# An asparagine in a greasy groove: side chains on the DUF721 target

## The site and the starting complex

A single asparagine interrupts a largely greasy patch of the target, and a binder that covers the patch must deal with it. The target is a DUF721 domain-containing protein from the Parcubacteria group; the binder is a minibinder of 78 residues. No complex described here has been tested at the bench: structures and binding outcomes alike are computed.

Target: MPFEKLDNLMSGSLQRAGAAGKVRAAIVANTTLLVIKERFGSKTDQLIVRRFKDGKVTLVCGTSVLAEDIRLVANELIEEINHHLESDVVKQLVAVT

Starting binder: MTKEEVEKEQKELVEEVAKKYGLSKEDEEKLLKIALKNPLASFSEIINILEKNGVKLKDLIKIHMGFARIYLKMLKLQ

In silico complex, binder last:
């Protein structure tokens, strides 16, 4: 499941950030995945968040088609993510394959 | 704040969610177990339970944030 892979990859970064930072990063990453999954559906089965740092969420997309789709609407996604978080914490989405 | 008080907060959130969305007793018990152990590690299981019961994106996010914020209180006790 994409969310399980996210949790595994995030643990390294969370260990260095302290408890509050770990929880914040998990909330941001999981909200990002939920928002993107809502828009693109099953295309996101391989989607994982590699890292959240300094306002940048790095997404491993599994296909170049999804990565390009995300890049095209990145600003809309960022606005929606931050709206749900009620905070302007995501500045950039970086979609890679 | 004590460990027992934080666990009570998680239980109360689970009970609120179960009542609002009509979760079965089995689903409520699964959600409580996850919330008391580590709701961040079992995020996808939480989402699967909630989506199965008709919870939509906005409420999925709010519920997850609620579990995470309460879990942070537990981490601060250590």
């Amino acid at each position: 499941m994409p969310f399980e892979k996210l949790d595994n990859l995030m643990s390294g970064s969370l260990q260095r950030a302290g408890a509050a930072g770990k929880v914040r990063a998990a909330i941001v990453a999981n909200t990002t995945l939920l928002v993107i999954k809502e828009r693109f559906g099953s295309k996101t089965d391989q989607l994982i968040v590699r890292r959240f740092k300094d306002g940048k969420v790095t997404l491993v997309c599994g296909t170049s088609v999804l990565a390009e789709d995300i890049r095209l609407v990145a600003n809309e996604l960022i606005e929606e993510i931050n709206h749900h978080l009620e905070s302007d914490v995501v500045k950039q989405l970086v979609a890679v394959t | 704040m004590t460990k027992e008080e934080v666990e009570k907060e998680q239980k109360e959130l689970v009970e609120e969610v179960a009542k609002k969305y009509g979760l079965s007793k089995e689903d409520e018990e699964k959600l409580l177990k996850i919330a008391l152990k580590n709701p961040l590690a079992s995020f996808s299981e939480i989402i699967n339970i909630l989506e199965k019961n008709g919870v939509k994106l906005k409420d999925l996010i709010k519920i997850h944030m609620g579990f995470a914020r309460i879990y942070l209180k537990m981490l601060k006790l250590q």

The asparagine is target N30. Around it lie target A26, I27, L34 and V35, with the charged pair K37 and E38 at one side and H84 nearby. Two binder helices cover this surface. From helix 3, L40 reaches V23 and A26, F43 reaches N30 and L34, I47 reaches L34, and E51 forms a salt bridge with K37. From helix 4, L57, I61, M65, A68, L72 and L75 supply mostly nonpolar contacts, while H64 hydrogen-bonds to N30. This complex is the first incumbent; each variant below is compared with the incumbent of its moment.

## Around N30 and L34

With the incumbent as the baseline, I47V is predicted to keep affinity for the target about level. The incumbent stands. Binder I47, on helix 3, packs against target L34, and V47 does the same. Valine is slightly smaller but equally nonpolar, which probably explains why so little changes.

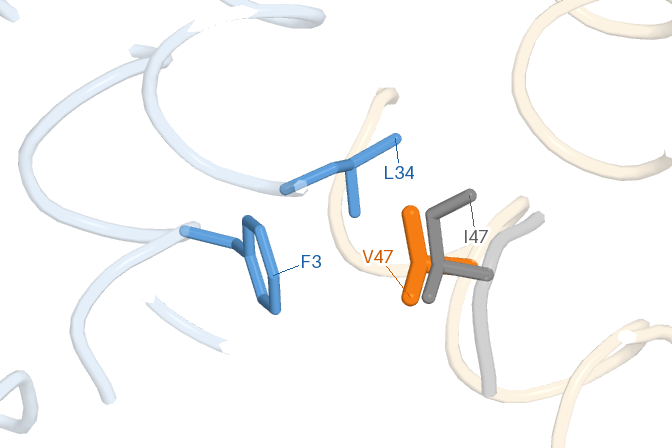
Close-up of I47V, with the old side chain in gray, the new one in orange and target residues F3 and L34 in blue. The close-ups each come from a single predicted structure, whose polar contacts are dashed; the discussion ignores those that don't recur across predictions.

Flag on S44A + H64S: possible affinity loss, and a large one by prediction. The incumbent is retained. Binder S44 has no steady contact with the target, whereas H64 both packs on N30 and hydrogen-bonds to it. The variant yields no dependable placement for either new side chain. Serine is polar but much smaller than histidine, so lost coverage of N30 may matter, though the pair leaves the two replacements unseparated.

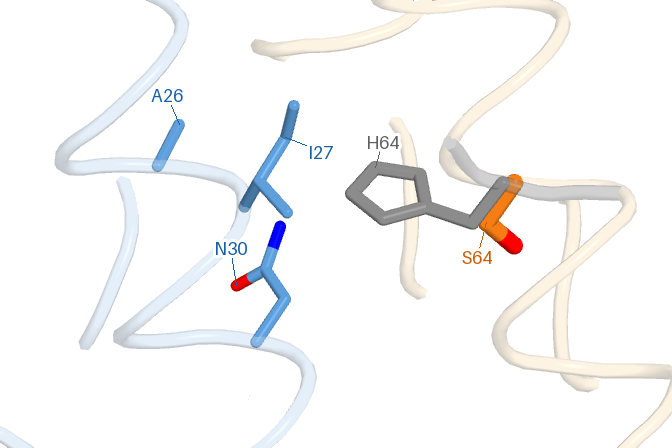
Close-up of H64S, the variant laid onto the earlier design's pose, with target residues A26, I27 and N30.

Owing to L57T + H64L, the complex is predicted to weaken greatly, and neither replacement is kept. In the incumbent, L57 packs on target L34 and E38, and H64 holds N30. The model cannot place T57 or L64 with confidence. The variant puts a polar group at 57 and removes one at 64; either change could plausibly hurt, and nothing here tells them apart.

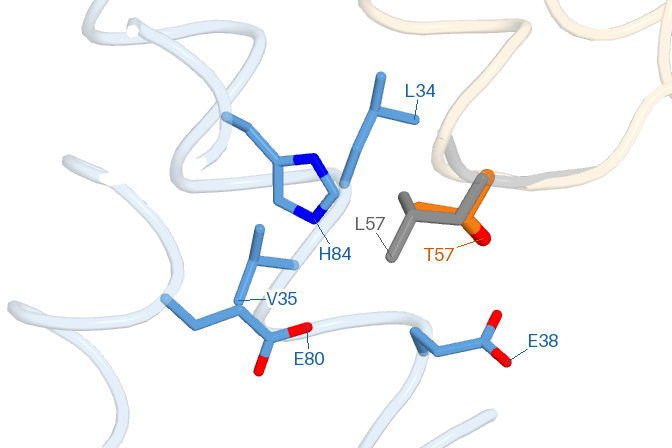
Close-up of L57T, the variant laid onto the earlier design's pose, with target residues L34, V35, E38, E80 and H84.

With the incumbent as the baseline, F43L is predicted to raise affinity for the target by a large margin. It becomes the new incumbent. F43 packs on target N30 and L34; L43 keeps both and adds L33. The binder also shifts: L40 now reaches I27 and makes a backbone hydrogen bond to N30, and L57 touches K37 instead of L34. I61 loses T31 and L72 loses A19. A less bulky, still nonpolar side chain appears to suit this spot better than an aromatic ring.

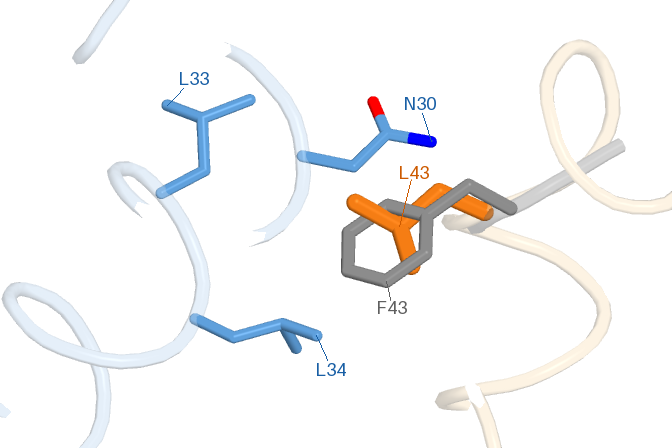
Close-up of F43L, the old binder laid onto the new pose, with target residues N30, L33 and L34.

Flag on L60A: possible affinity loss, again predicted to be large. The incumbent keeps its leucine. L60, on helix 4, packs on target L34. The model finds no trustworthy position for A60, so its contacts cannot be read. Alanine removes most of the nonpolar side chain, and the likely cost is lost cover over L34.

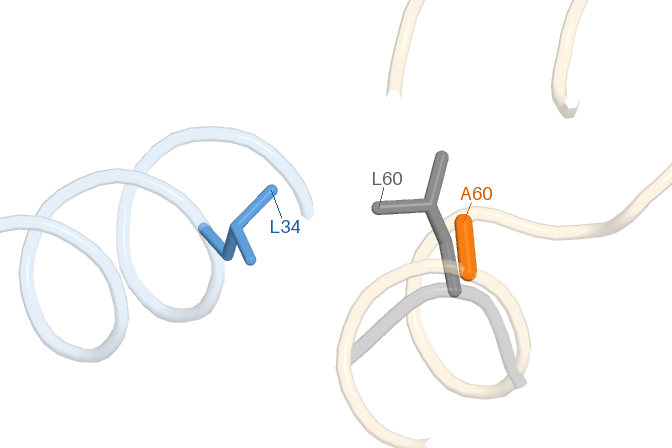
Close-up of L60A, the variant laid onto the earlier design's pose, with target residue L34.

## The A26 end of helix 3

Owing to L40K, the complex is predicted to weaken greatly, so the incumbent holds. L40 packs on target V23, A26 and I27, and its backbone hydrogen-bonds to N30. K40 keeps only a glancing contact with K22 and V23. L43 loses N30, L33 and L34, although I47 gains N30 and E51 gains a salt bridge with K37. A charged side chain is probably a poor match for this nonpolar pocket, and the neighboring K22 carries the same charge.

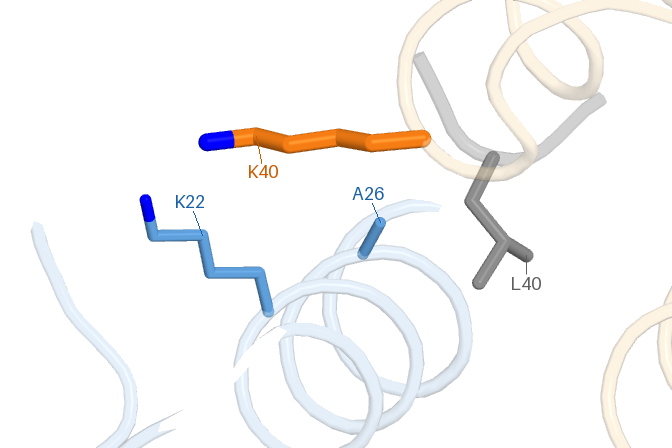
Close-up of L40K, the old binder laid onto the new pose, with target residues K22 and A26.

## Helix 4 across L34, H84 and I27

With the incumbent as the baseline, I61Y is predicted to lower affinity for the target severely. It is not carried forward. I61 packs on target L34, V35 and H84, a mainly nonpolar setting. Y61 has no reliable modelled pose. Tyrosine is larger and carries a polar hydroxyl, so size, polarity or both may be at fault.

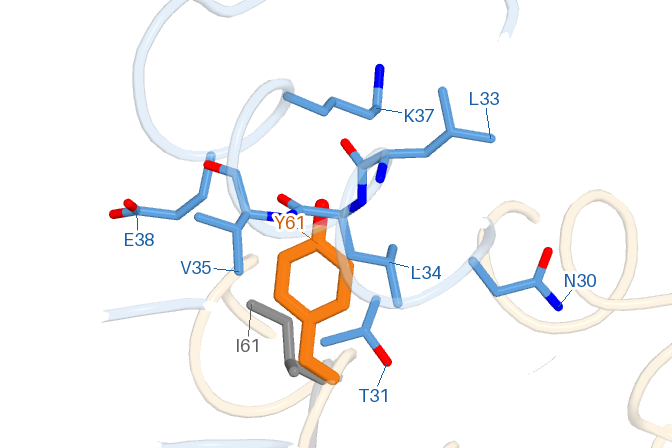
Close-up of I61Y, the variant laid onto the earlier design's pose, with target residues N30, T31, L33, L34, V35, K37 and E38.

Flag on I61L + R69N: possible affinity loss, with a large drop predicted. The incumbent remains in place. I61 makes the contacts just described. R69, further along helix 4, packs on target M1, hydrogen-bonds to M1's backbone and forms a salt bridge with E86. Neither L61 nor N69 settles into a believable position. Asparagine has no charge to offer E86, while leucine is as nonpolar as isoleucine; that makes R69N a reasonable suspect, but the pair cannot settle it.

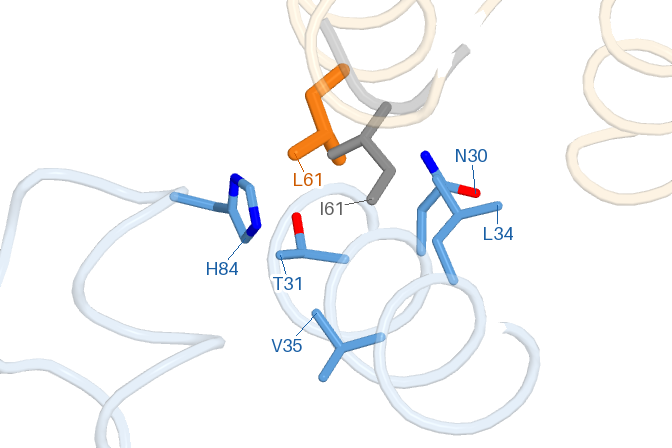
Close-up of I61L, with target residues N30, T31, L34, V35 and H84.

Owing to M65F, the complex is predicted to weaken greatly, and M65 stays. This helix 4 residue packs on target I27 and L85. For F65 the model offers no pose worth interpreting. Both side chains are nonpolar, so polarity is not the issue; a rigid aromatic ring may simply fit less well than methionine's flexible chain.

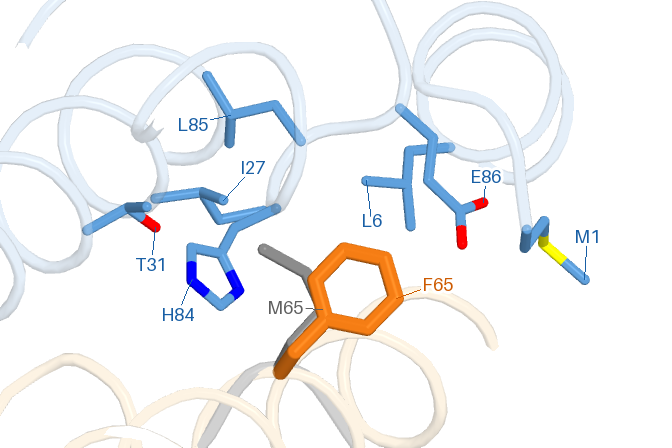
Close-up of M65F, the variant laid onto the earlier design's pose, with target residues M1, L6, I27, T31, H84, L85 and E86.

With the incumbent as the baseline, H64N is predicted to lower affinity for the target by a wide margin. The incumbent is unchanged. H64 hydrogen-bonds to N30 and packs on N30 and L34; N64 is left without a confident placement. This time position 64 is tested alone. Asparagine is also polar, so polarity by itself seems insufficient, and the larger aromatic ring of histidine probably contributes.

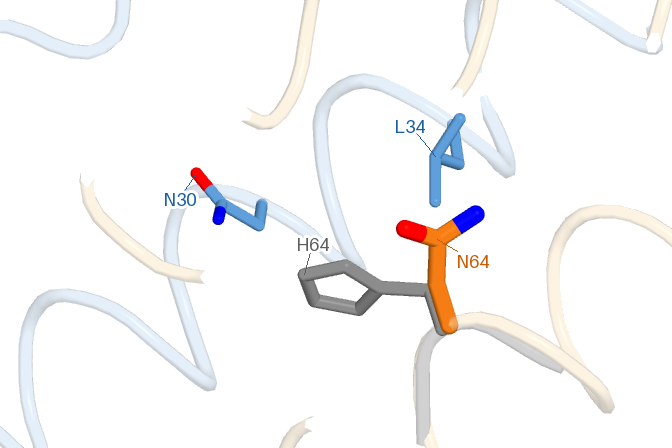
Close-up of H64N, the variant laid onto the earlier design's pose, with target residues N30 and L34.

## The K37 and E38 side

Flag on L57V: possible affinity gain, predicted to be plain but not large. V57 enters the new incumbent. L57 packs on target K37 and E38, and V57 keeps both contacts. Elsewhere, binder E51 gains a salt bridge with K37. The contacts at position 57 do not explain the improvement, and whether the added salt bridge does is uncertain.

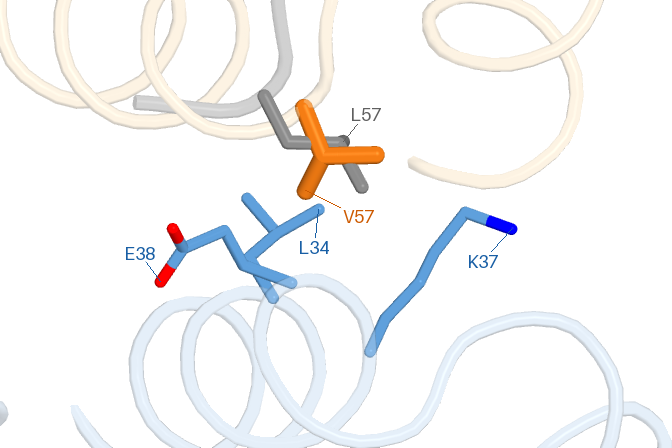
Close-up of L57V, with target residues L34, K37 and E38.

## A26 again, and the M1 edge

Owing to L40P, the complex is predicted to weaken greatly. The incumbent keeps L40, which packs on target A26 and I27 and hydrogen-bonds to N30 through its backbone. P40 touches K22 and A26 but loses I27 and that hydrogen bond. P39 gains V23, I47 gains N30 and V57 gains L34, while L43 drops N30 and L34, and H64 drops L34. Proline is nonpolar but constrains the backbone, which may be what this position cannot accept.

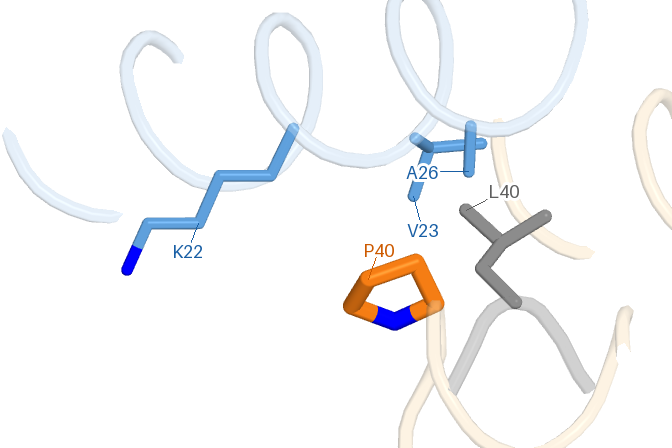
Close-up of L40P, the old binder laid onto the new pose, with target residues K22, V23 and A26.

With the incumbent as the baseline, L40E + R69W is predicted to lower affinity for the target greatly. Neither replacement is adopted. L40 contacts A26 and I27 and hydrogen-bonds to N30 through its backbone; E40 touches only K22. R69 gives up its salt bridge with E86, and W69 packs on M1, K5 and L9. The pose shifts, and L43 loses N30 and L34. I47 gains N30, L75 gains A19, and V57 exchanges K37 for L34. A charged side chain again leaves the nonpolar surface uncovered, a likely cost, but the share due to R69W is unknown.

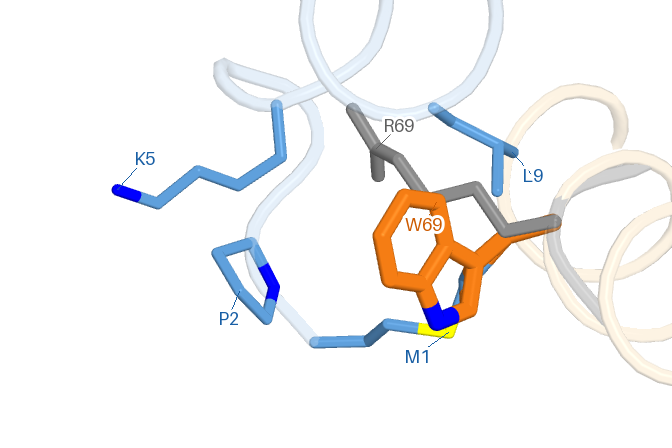
Close-up of R69W, the old binder laid onto the new pose, with target residues M1, P2, K5 and L9.

## The far end of helix 4

Flag on L72T + K76A: possible affinity gain, again predicted to be plain in size. Both replacements join the new incumbent. L72 packs on target V23 and I27, whereas T72 packs on L6. K76 has no steady contact, and A76 only grazes L9 and L14. Removing a charge beside those leucines may help, but the two replacements are never separated.

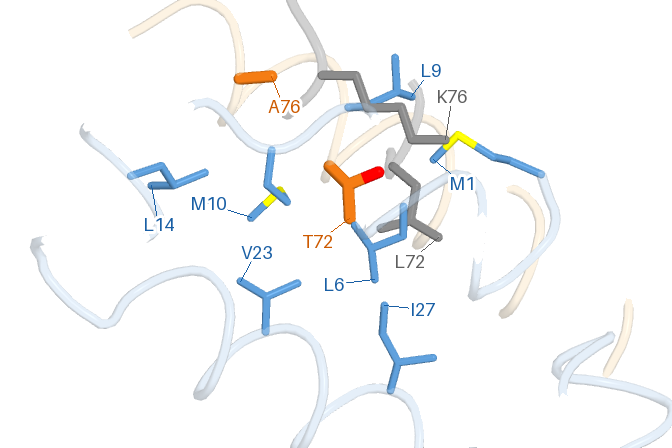
Close-up of L72T + K76A, with target residues M1, L6, L9, M10, L14, V23 and I27.

## Helix 3 from L33 to K37

Owing to L43R, the complex is predicted to weaken greatly, and the incumbent keeps L43. That leucine packs on target N30, L33 and L34. R43 cannot be positioned with any assurance. Placing a positive charge against two leucines is the probable problem.

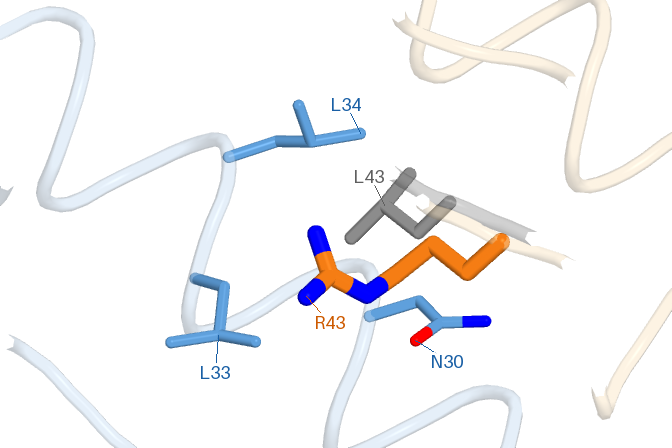
Close-up of L43R, with target residues N30, L33 and L34.

With the incumbent as the baseline, E51R is predicted to keep affinity for the target about level. The incumbent stays. E51 forms a salt bridge with K37, and R51 makes no steady contact; L43 also loses L33. Arginine shares lysine's positive charge, so the bridge cannot survive, yet its loss carries little predicted cost.

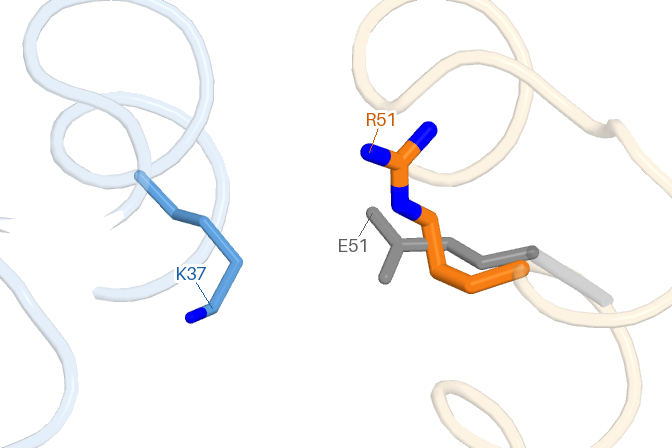
Close-up of E51R, with target residue K37.

## The final complex

The overall best design carries F43L, L57V, L72T and K76A, and is predicted to bind far more strongly than the starting design.

Final binder: MTKEEVEKEQKELVEEVAKKYGLSKEDEEKLLKIALKNPLASLSEIINILEKNGVKVKDLIKIHMGFARIYTKMLALQ

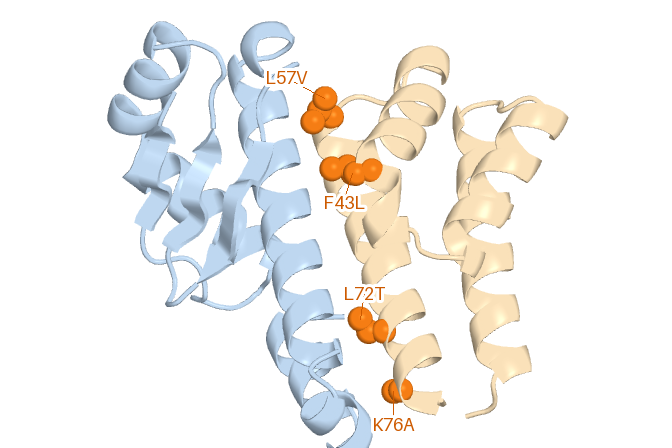
The whole final complex, with the target in pale blue, the binder in pale orange, and the side chains that differ from the start shown as orange spheres.

## What this target wants from a binder

The predictions favor a nonpolar core on two helices, with one well-placed polar contact. On helix 3, position 40 wants leucine: lysine and proline each fail alone, and glutamate fails alongside R69W. Position 43 also wants leucine, which is favored over phenylalanine and far over arginine, against N30, L33 and L34. Position 47 accepts isoleucine or valine against L34.

On helix 4, the predictions favor keeping H64 over N30. Asparagine fails there alone; serine and leucine fail only in pairs, so their own effects are less certain. L60 should keep its bulk over L34, and M65 is favored over phenylalanine beside I27 and L85. I61 is favored over tyrosine near L34, V35 and H84, while the case against leucine is clouded by R69N. R69 is best left alone for now, since both of its replacements were tested only in company.

At the edges, valine is favored over leucine at position 57, beside K37 and E38. The salt bridge from E51 to K37 looks optional. Threonine at 72 with alanine at 76 is favored as a pair, without showing which matters. Above all, the predictions advise against charge at positions 40 and 43, and against assuming that a similar side chain will do in the core: H64N and M65F both look modest on paper, and both are predicted to cost a great deal.